The target was an acyl carrier protein from Streptomyces. Its site was a stretch of helices and loops where acidic side chains lay among hydrophobic ones.

Target sequence: MNQLTYTDLKALILACRSDLEELFESGDLSDTTFDEIDFDSLSRTELAEKINDSSGKEIPDDIVFEAATPRVLLEKVNAYLTGT

Starting nanobody (VHH): EVQLAESGGGLVEPGGSLRLSCAASGRTSSILRMGWGRQAPGKQRELVATIIGRSNINYVDSVKGRFTISRDNAKNTVYLQMNSLKPEDTAVYYCNALSRVRRGTVAESWGQGTQVTVSS

The two are predicted to dock like this:
């Protein structure tokens, strides 16, 4: 089972929303909410698909849609991937 | 559209302080990041302080510890408290906003600028 790194997750987020690159360059966004960076529900859906493709697993949608920040998302996805 | 209006610039002696204010108007709910840039004579404009959301604050090294960015509860006004000013801080200071235009598109806005001169 592969775990995602924050660098992996950042790359997937930017693949959905390349226009956010300047925001990510302003600082570490791990604890900034997805709402604060304008990451809408369509972008969340696309991110969920990219996480599934990257991990080879089908991550429950509620993990991706309910995580408020990139840190929480990364933690919950990796917990799922490791069976916890 | 977002419009930005700065105030608070002036002439000050080295070691002095100034407080800049920036009032945002227009589609302020679309603002993702606010900040302050500066442009010294003959130099490119550079961002020196930014704020995203409530508490994601960043500074360039040259102003860290001397400058403080803050915003009011309504998030429509940002301030730059500049302490221990040095001659190299002399520049036109611009308020900056990065805002959502539409899904997948952001745009950067700059104010008209306010002159800060630090001279002995």
């Amino acid at each position: 089972m592969n775990q995602l790194t924050y660098t992996d997750l950042k790359a997937l987020i930017l693949a959905c929303r390349s226009d956010l690159e300047e925001l990510f360059e302003s600082g570490d966004l791990s604890d900034t909410t997805f709402d604060e960076i304008d990451f809408d529900s369509l972008s969340r859906t696309e991110l969920a698909e990219k996480i599934n493709d990257s991990s080879g697993k089908e991550i429950p949608d509620d993990i991706v849609f309910e995580a408020a920040t990139p840190r929480v998302l990364l933690e919950k996805v990796n917990a799922y991937l490791t069976g916890t | 559209e977002v419009q930005l209006a700065e105030s608070g610039g002036g002439l000050v002696e080295p070691g002095g302080s100034l407080r800049l204010s920036c009032a945002a108007s227009g589609r302020t709910s679309s603002i993702l990041r606010m900040g302050w840039g500066r442009q010294a004579p003959g130099k490119q404009r550079e961002l020196v302080a930014t704020i995203i959301g409530r508490s994601n604050i960043n500074y360039v090294d040259s102003v860290k510890g001397r400058f403080t960015i803050s915003r009011d509860n309504a998030k429509n006004t940002v301030y730059l408290q500049m302490n221990s000013l040095k001659p190299e801080d002399t520049a036109v200071y611009y308020c900056n906003a990065l805002s959502r235009v539409r899904r997948g598109t952001v745009a950067e806005s700059w104010g008209q600028g306010t002159q800060v001169t630090v001279s002995s």

All structures were predicted, and the binding outcomes were computed from them rather than measured. Numbering is sequential along each chain, not an antibody scheme, and residues are the binder's unless marked as the target's. Each design was made from the template, meaning the best design so far.

The first design put arginine in place of Gly53, a CDR2 residue that grazed target Glu36. Its predicted binding underperformed the template's, so it was dropped. Arg53 lay against that glutamate and hydrogen-bonded to its backbone, added contacts that did not explain the loss.

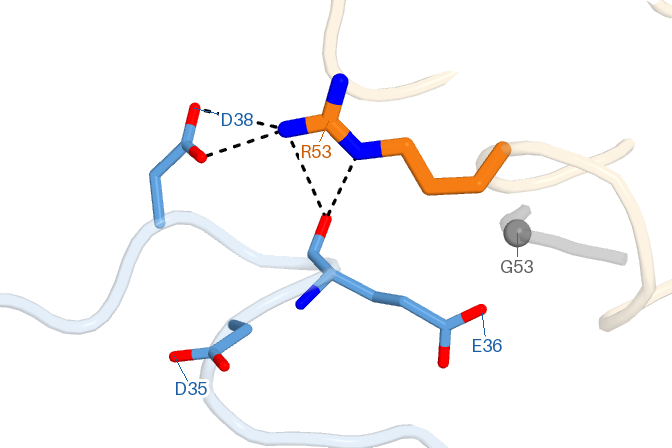
Arginine in place of Gly53, with the old residue gray, the new one orange and target Asp35, Glu36 and Asp38 blue. Only one of the repeated predictions is pictured each time, with dashes for its possible hydrogen bonds; the text follows the consensus of the predictions, so the two can differ.

Next, in CDR3, came aspartate in place of Leu98 and tyrosine in place of Glu108. The leucine had rested on target Leu23, and the glutamate had sat near target Glu22. Predicted binding after this pair was sharply reduced, and the complex could not be modelled reliably. Putting a carboxylate against a hydrophobic residue may have been costly, but the tyrosine could also have contributed.

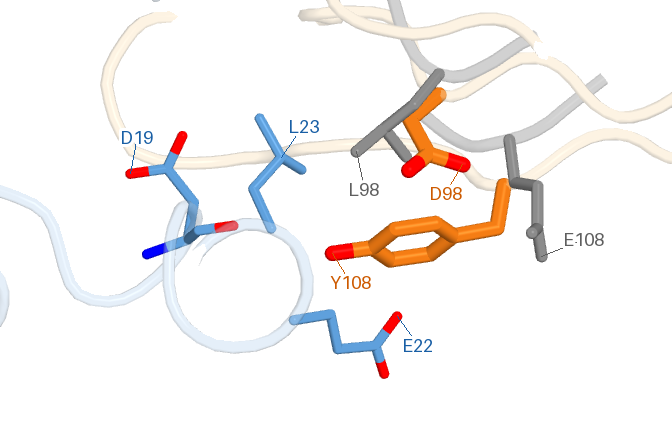
Aspartate in place of Leu98 and tyrosine in place of Glu108, with target Asp19, Glu22 and Leu23.

Lysine in place of Arg54 was paired with glycine in place of Val106. The arginine had brushed target Glu36, while the valine had packed against target Asp19. Here, modelled binding stayed about where it was, and neither substitution was kept. The Lys54 backbone hydrogen-bonded to target Glu36, and Gly106 hardly reached target Asp19. New contacts from Arg100 to target Arg17 and the backbone of target Asp38 may have offset the lost packing.

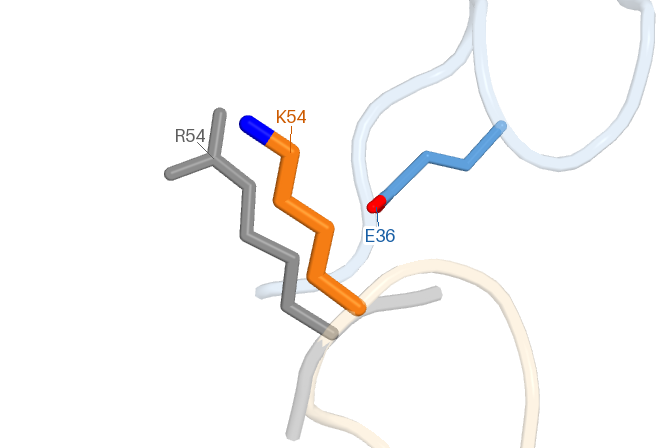
Lysine in place of Arg54, beside target Glu36.

Phenylalanine in place of Ile52 changed a CDR2 side chain that sat against target Leu23. This variant was predicted to underperform the template by a wide margin. No dependable binding arrangement emerged, possibly because the ring was too large for the space.

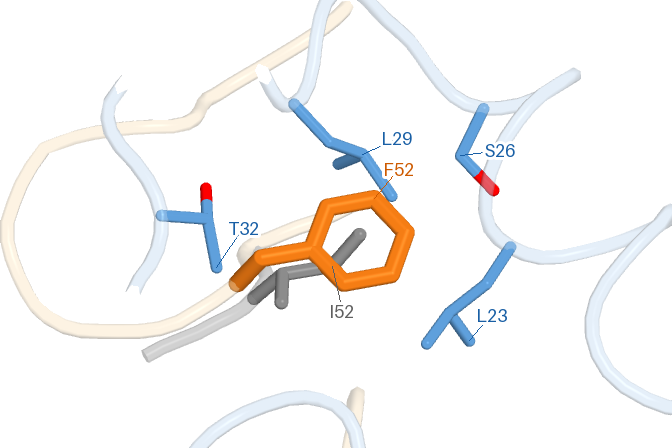
Phenylalanine in place of Ile52, overlaid on the template's pose with target Leu23, Ser26, Leu29 and Thr32.

Aspartate in place of Glu108 shortened the acidic side chain near target Glu22. Computed binding afterward was essentially unchanged, and the template stood. Asp108 still held a negative charge near that glutamate, so any repulsion probably persisted.

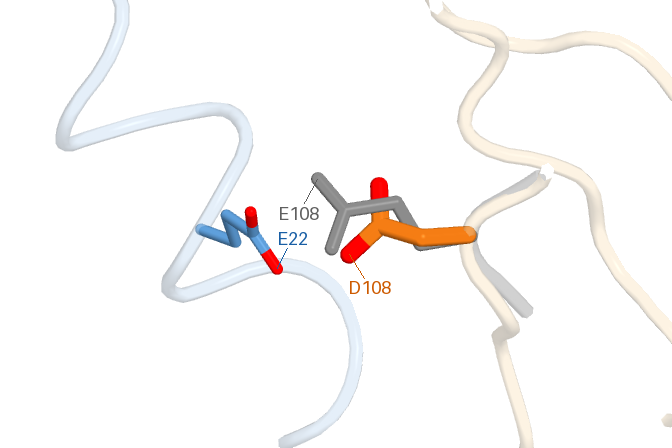
Aspartate in place of Glu108, near target Glu22.

In CDR1, asparagine went in place of Leu32, which had nestled against target Leu23 and Ile37. With this substitution, predicted binding got worse. The nanobody's placement became uncertain, and a polar amide was plausibly a poor partner for those hydrophobic side chains.

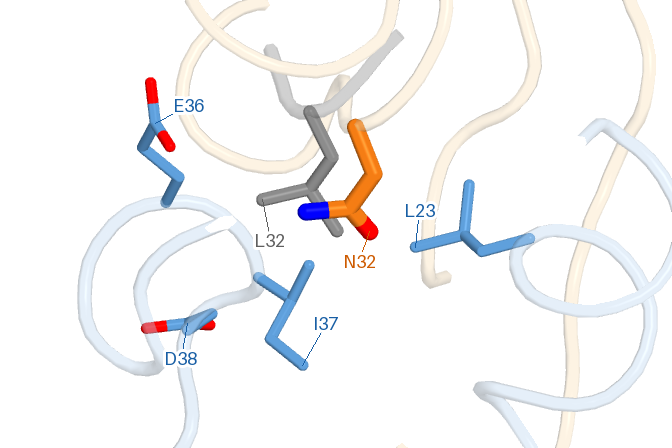
Asparagine in place of Leu32, with target Leu23, Glu36, Ile37 and Asp38.

Asparagine in place of Gly104 added a side chain where CDR3 had only skimmed target Asp19. The variant outperformed the template in predicted binding and took over that role. Asn104 hydrogen-bonded to the backbone of target Ser18. Nearby, Arg100 gained packing against target Arg17 and a hydrogen bond to the backbone of target Asp38, while the Arg103 backbone bonded to target Arg17. An amide can pair with exposed backbone without adding charge, and this one may have helped settle the whole loop.

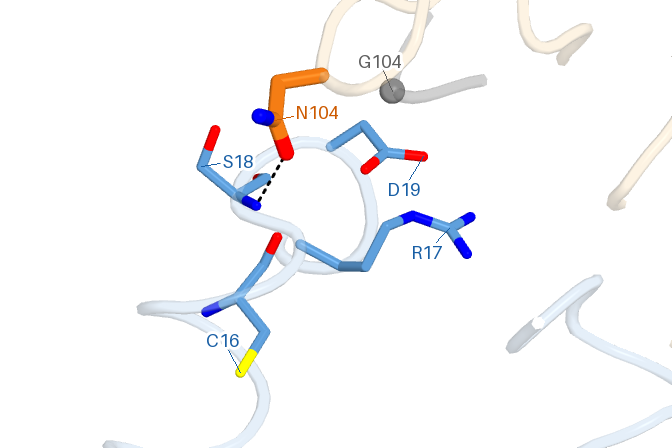
Asparagine in place of Gly104, with target Cys16, Arg17, Ser18 and Asp19.

With Asn104 carried forward, arginine was tried in place of Leu98, which now contacted target Glu22 and Leu23. Modelled binding after the change was reduced, so leucine stayed. Arg98 kept that packing and formed a salt bridge with target Glu22. However, Leu32 lost target Leu23, and Arg103 lost its contacts with target Arg17 and Leu42. The long, charged side chain apparently disturbed more than its salt bridge repaid.

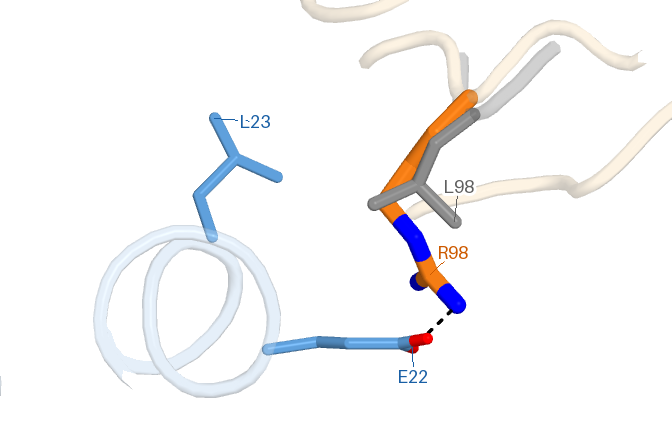
Arginine in place of Leu98, beside target Glu22 and Leu23.

Leucine in place of Val106 lengthened the side chain lying against target Asp19. This time predicted binding got better, and the design became the template. Leu106 kept the same partner, while Arg33 gained packing against target Leu23 and Leu98 lost it. Leucine's extra reach may have let the surfaces fit more closely, although the contacts did not establish that.

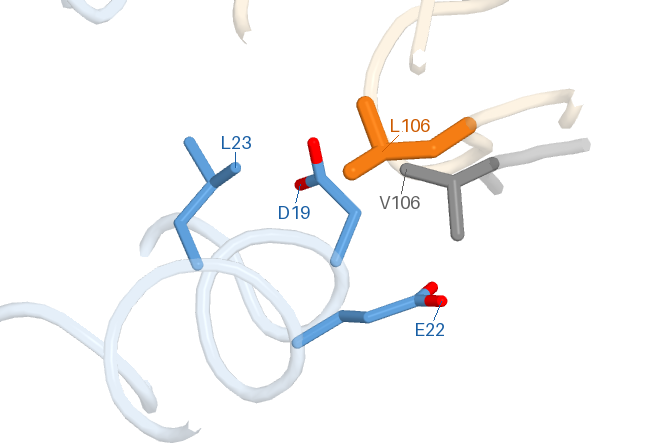
Leucine in place of Val106, with target Asp19, Glu22 and Leu23.

Asparagine in place of Glu108 removed the negative charge facing target Glu22. The variant's computed binding paralleled the template's, and it was not kept. Asn108 hydrogen-bonded to that glutamate, Arg33 formed a salt bridge with it, and Leu32 and Leu98 gained packing against target Asp38 and Leu23, respectively. Meanwhile, Arg100 left the similarly charged target Arg17 and lost its bond to the backbone of target Asp38. The gains and losses may have cancelled.

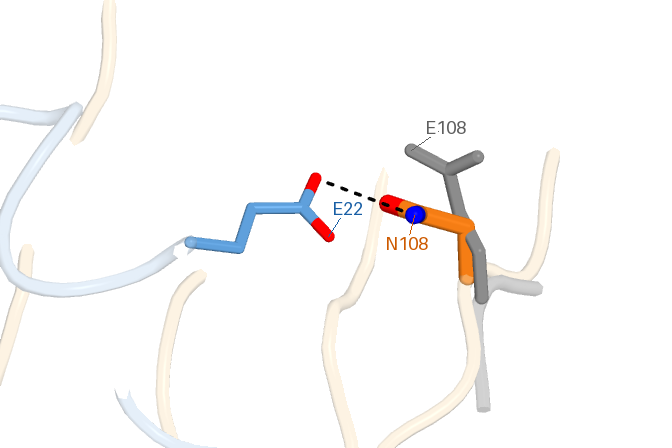
Asparagine in place of Glu108, near target Glu22.

Glutamate in place of Arg54 reversed the charge of a residue whose backbone now hydrogen-bonded to target Glu36. Expected binding after the reversal was about the same, and arginine remained. The bond survived, and Arg103 gained one to the backbone of target Cys16. A contact made through the main chain probably depended little on the side chain.

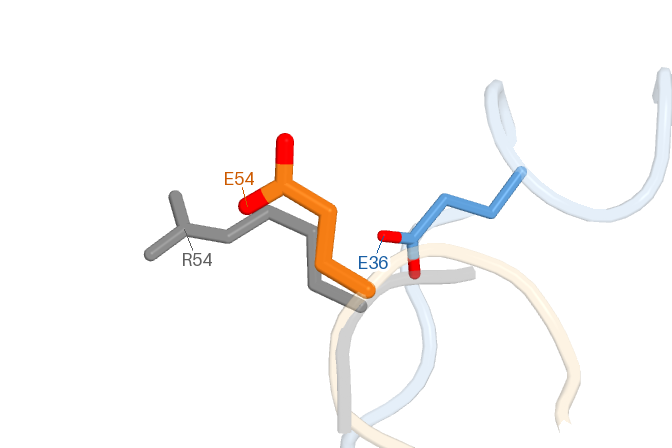
Glutamate in place of Arg54, beside target Glu36.

Proline was then put in place of Ile52, still packed against target Leu23. In this case, predicted binding got much worse, with no trustworthy model of the complex. Proline restricts the backbone and lacks an amide hydrogen, so it may have distorted CDR2. Together with the phenylalanine result, this suggested that the position needed something close to isoleucine's shape.

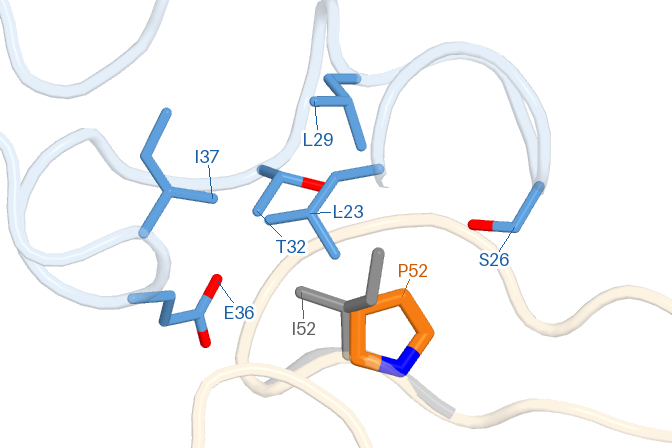
Proline in place of Ile52, overlaid on the template's pose with target residues including Leu23, Leu29 and Ile37.

Tyrosine in place of Leu106 brought an aromatic ring to the position resting on target Asp19. Its modelled binding fell far below the template's, and the nanobody could not be placed with confidence. Since glycine had been tolerated in a paired design and leucine favored over valine, tyrosine probably exceeded the available room.

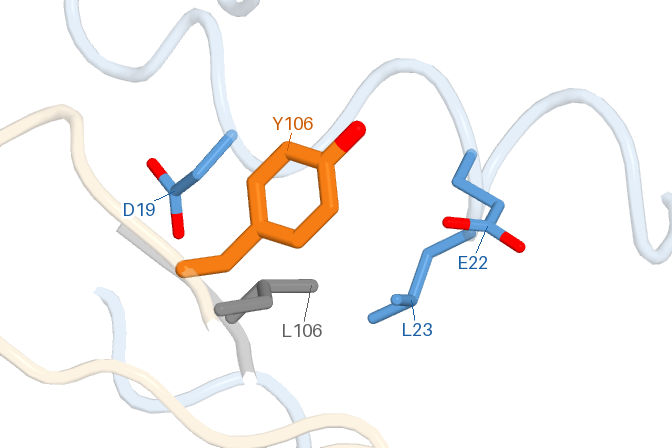
Tyrosine in place of Leu106, with target Asp19, Glu22 and Leu23.

Another design combined asparagine in place of Thr50, which had lightly touched target Ser26, with asparagine in place of Glu108, still near target Glu22. Predicted binding after the pair was improved, and both entered the template. Asn50 remained at the fringe of target Ser26, while Asn108 hydrogen-bonded to target Glu22. Arg33 gained packing and a salt bridge with that glutamate, Leu32 reached target Asp38, and Arg100 again withdrew from target Arg17 and the backbone of target Asp38. Asn108 alone had made little difference on the same template, so Asn50 seemed to matter, at least in its company. Its own faint contact did not show why.

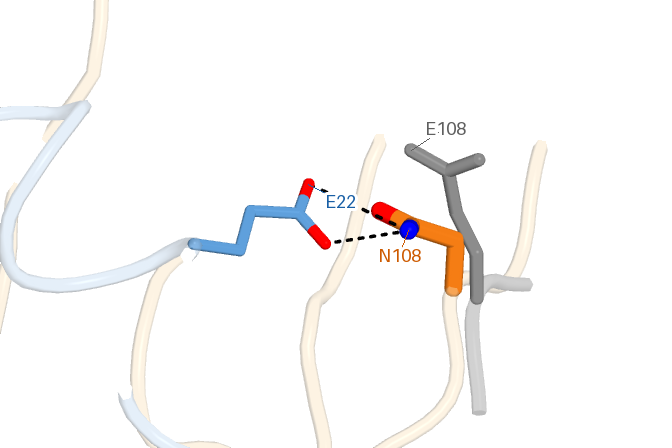
Asparagine in place of Glu108 in the paired design, near target Glu22.

Threonine in place of Ser55 added a methyl group to a CDR2 residue with no lasting target contact. The variant's predicted binding matched the template's closely, and serine stayed. Thr55 found no regular partner either, which probably accounted for the indifference.

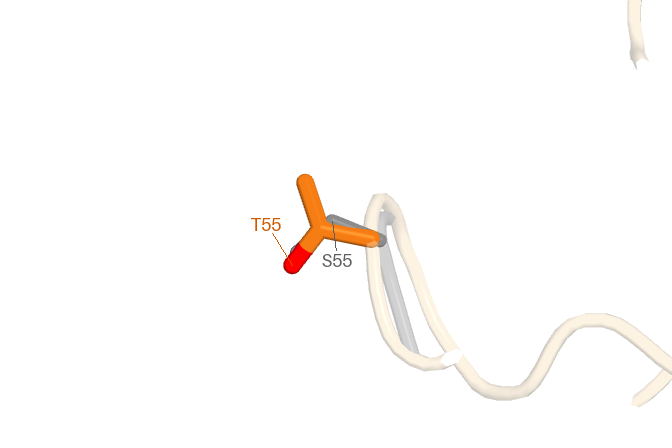
Threonine in place of Ser55, with no target residue close enough to draw.

Glutamate in place of Arg54 returned alongside valine in place of Thr105. The arginine's backbone had bonded to target Glu36, and the threonine had grazed target Asp19. Computed binding afterward was little changed, so neither was adopted. Glu54 kept the backbone bond while bringing a like charge near target Glu36, and Val105 remained peripheral. Any repulsion appeared too weak to matter.

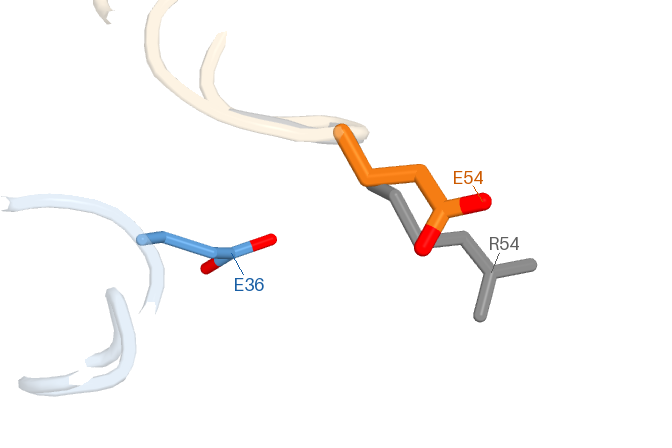
Glutamate in place of Arg54 in the paired design, beside target Glu36.

Valine in place of Thr105, at the edge of target Asp19, was also tried alone. Modelled binding stayed about where it was, as did the template. Val105 made the same glancing contact, suggesting that threonine's hydroxyl contributed little.

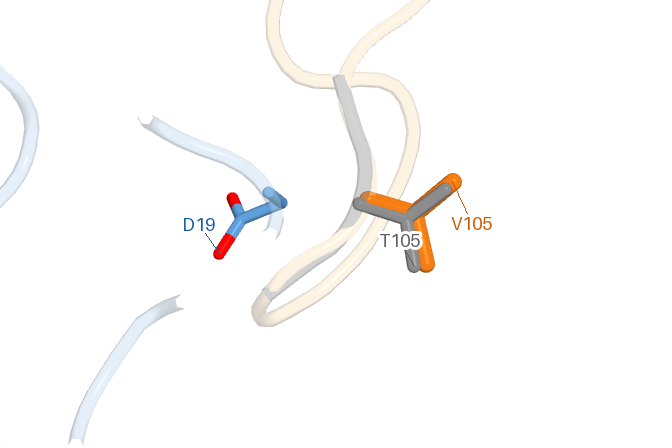
Valine in place of Thr105, near target Asp19.

Histidine in place of Thr105 put a larger side chain at that light contact with target Asp19. This variant was predicted to bind on a par with the template and was not kept. The His105 backbone hydrogen-bonded to that aspartate, but Arg103 lost its packing against target Leu42, perhaps an even trade.

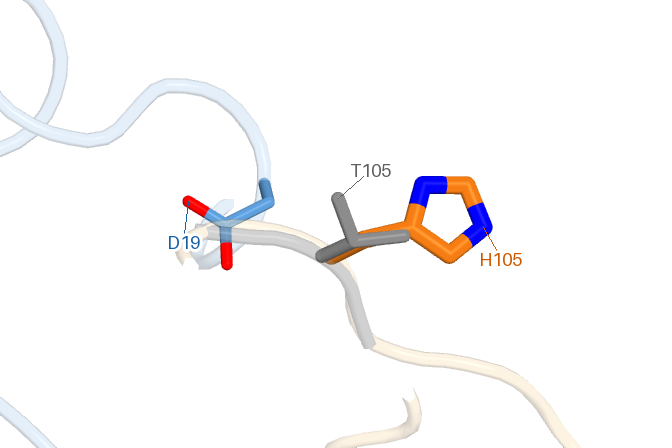
Histidine in place of Thr105, near target Asp19.

The best design overall carried asparagine in place of each of Thr50, Gly104 and Glu108, and leucine in place of Val106. Its predicted binding was far better than the starting nanobody's, and its interface was modelled with confidence.

Final sequence: EVQLAESGGGLVEPGGSLRLSCAASGRTSSILRMGWGRQAPGKQRELVANIIGRSNINYVDSVKGRFTISRDNAKNTVYLQMNSLKPEDTAVYYCNALSRVRRNTLANSWGQGTQVTVSS

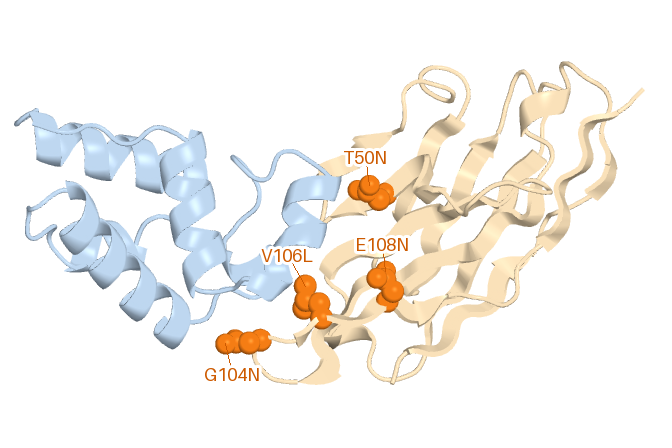
The whole final complex, with the target pale blue, the binder pale orange and side chains that differ from the start as orange spheres.

The predictions favored a binder that surrounded target Leu23 with medium-sized aliphatic side chains: Leu32, Ile52, Leu98 and Leu106. Around them, arginines met the acidic surface, with Arg33 pairing with target Glu22, Arg100 with target Asp38 and Arg103 with target Asp40. Asn56 hydrogen-bonded to target Asp28 and Thr32, and Asn58 to target Ser26. These arginines and asparagines were never substituted, so their importance was inferred from the models alone.

Neutral amides were also favored at position 104, which ended up against target Arg17, and at positions 50 and 108 together, with Asn108 bonding to target Glu22. Positions 54, 55 and 105 tolerated the substitutions tried but offered no gain. The predictions argued against aromatic rings at 52 or 106, proline at 52, arginine at 53, and trading the leucines at 32 or 98 for polar or charged residues, even where a new salt bridge was on offer.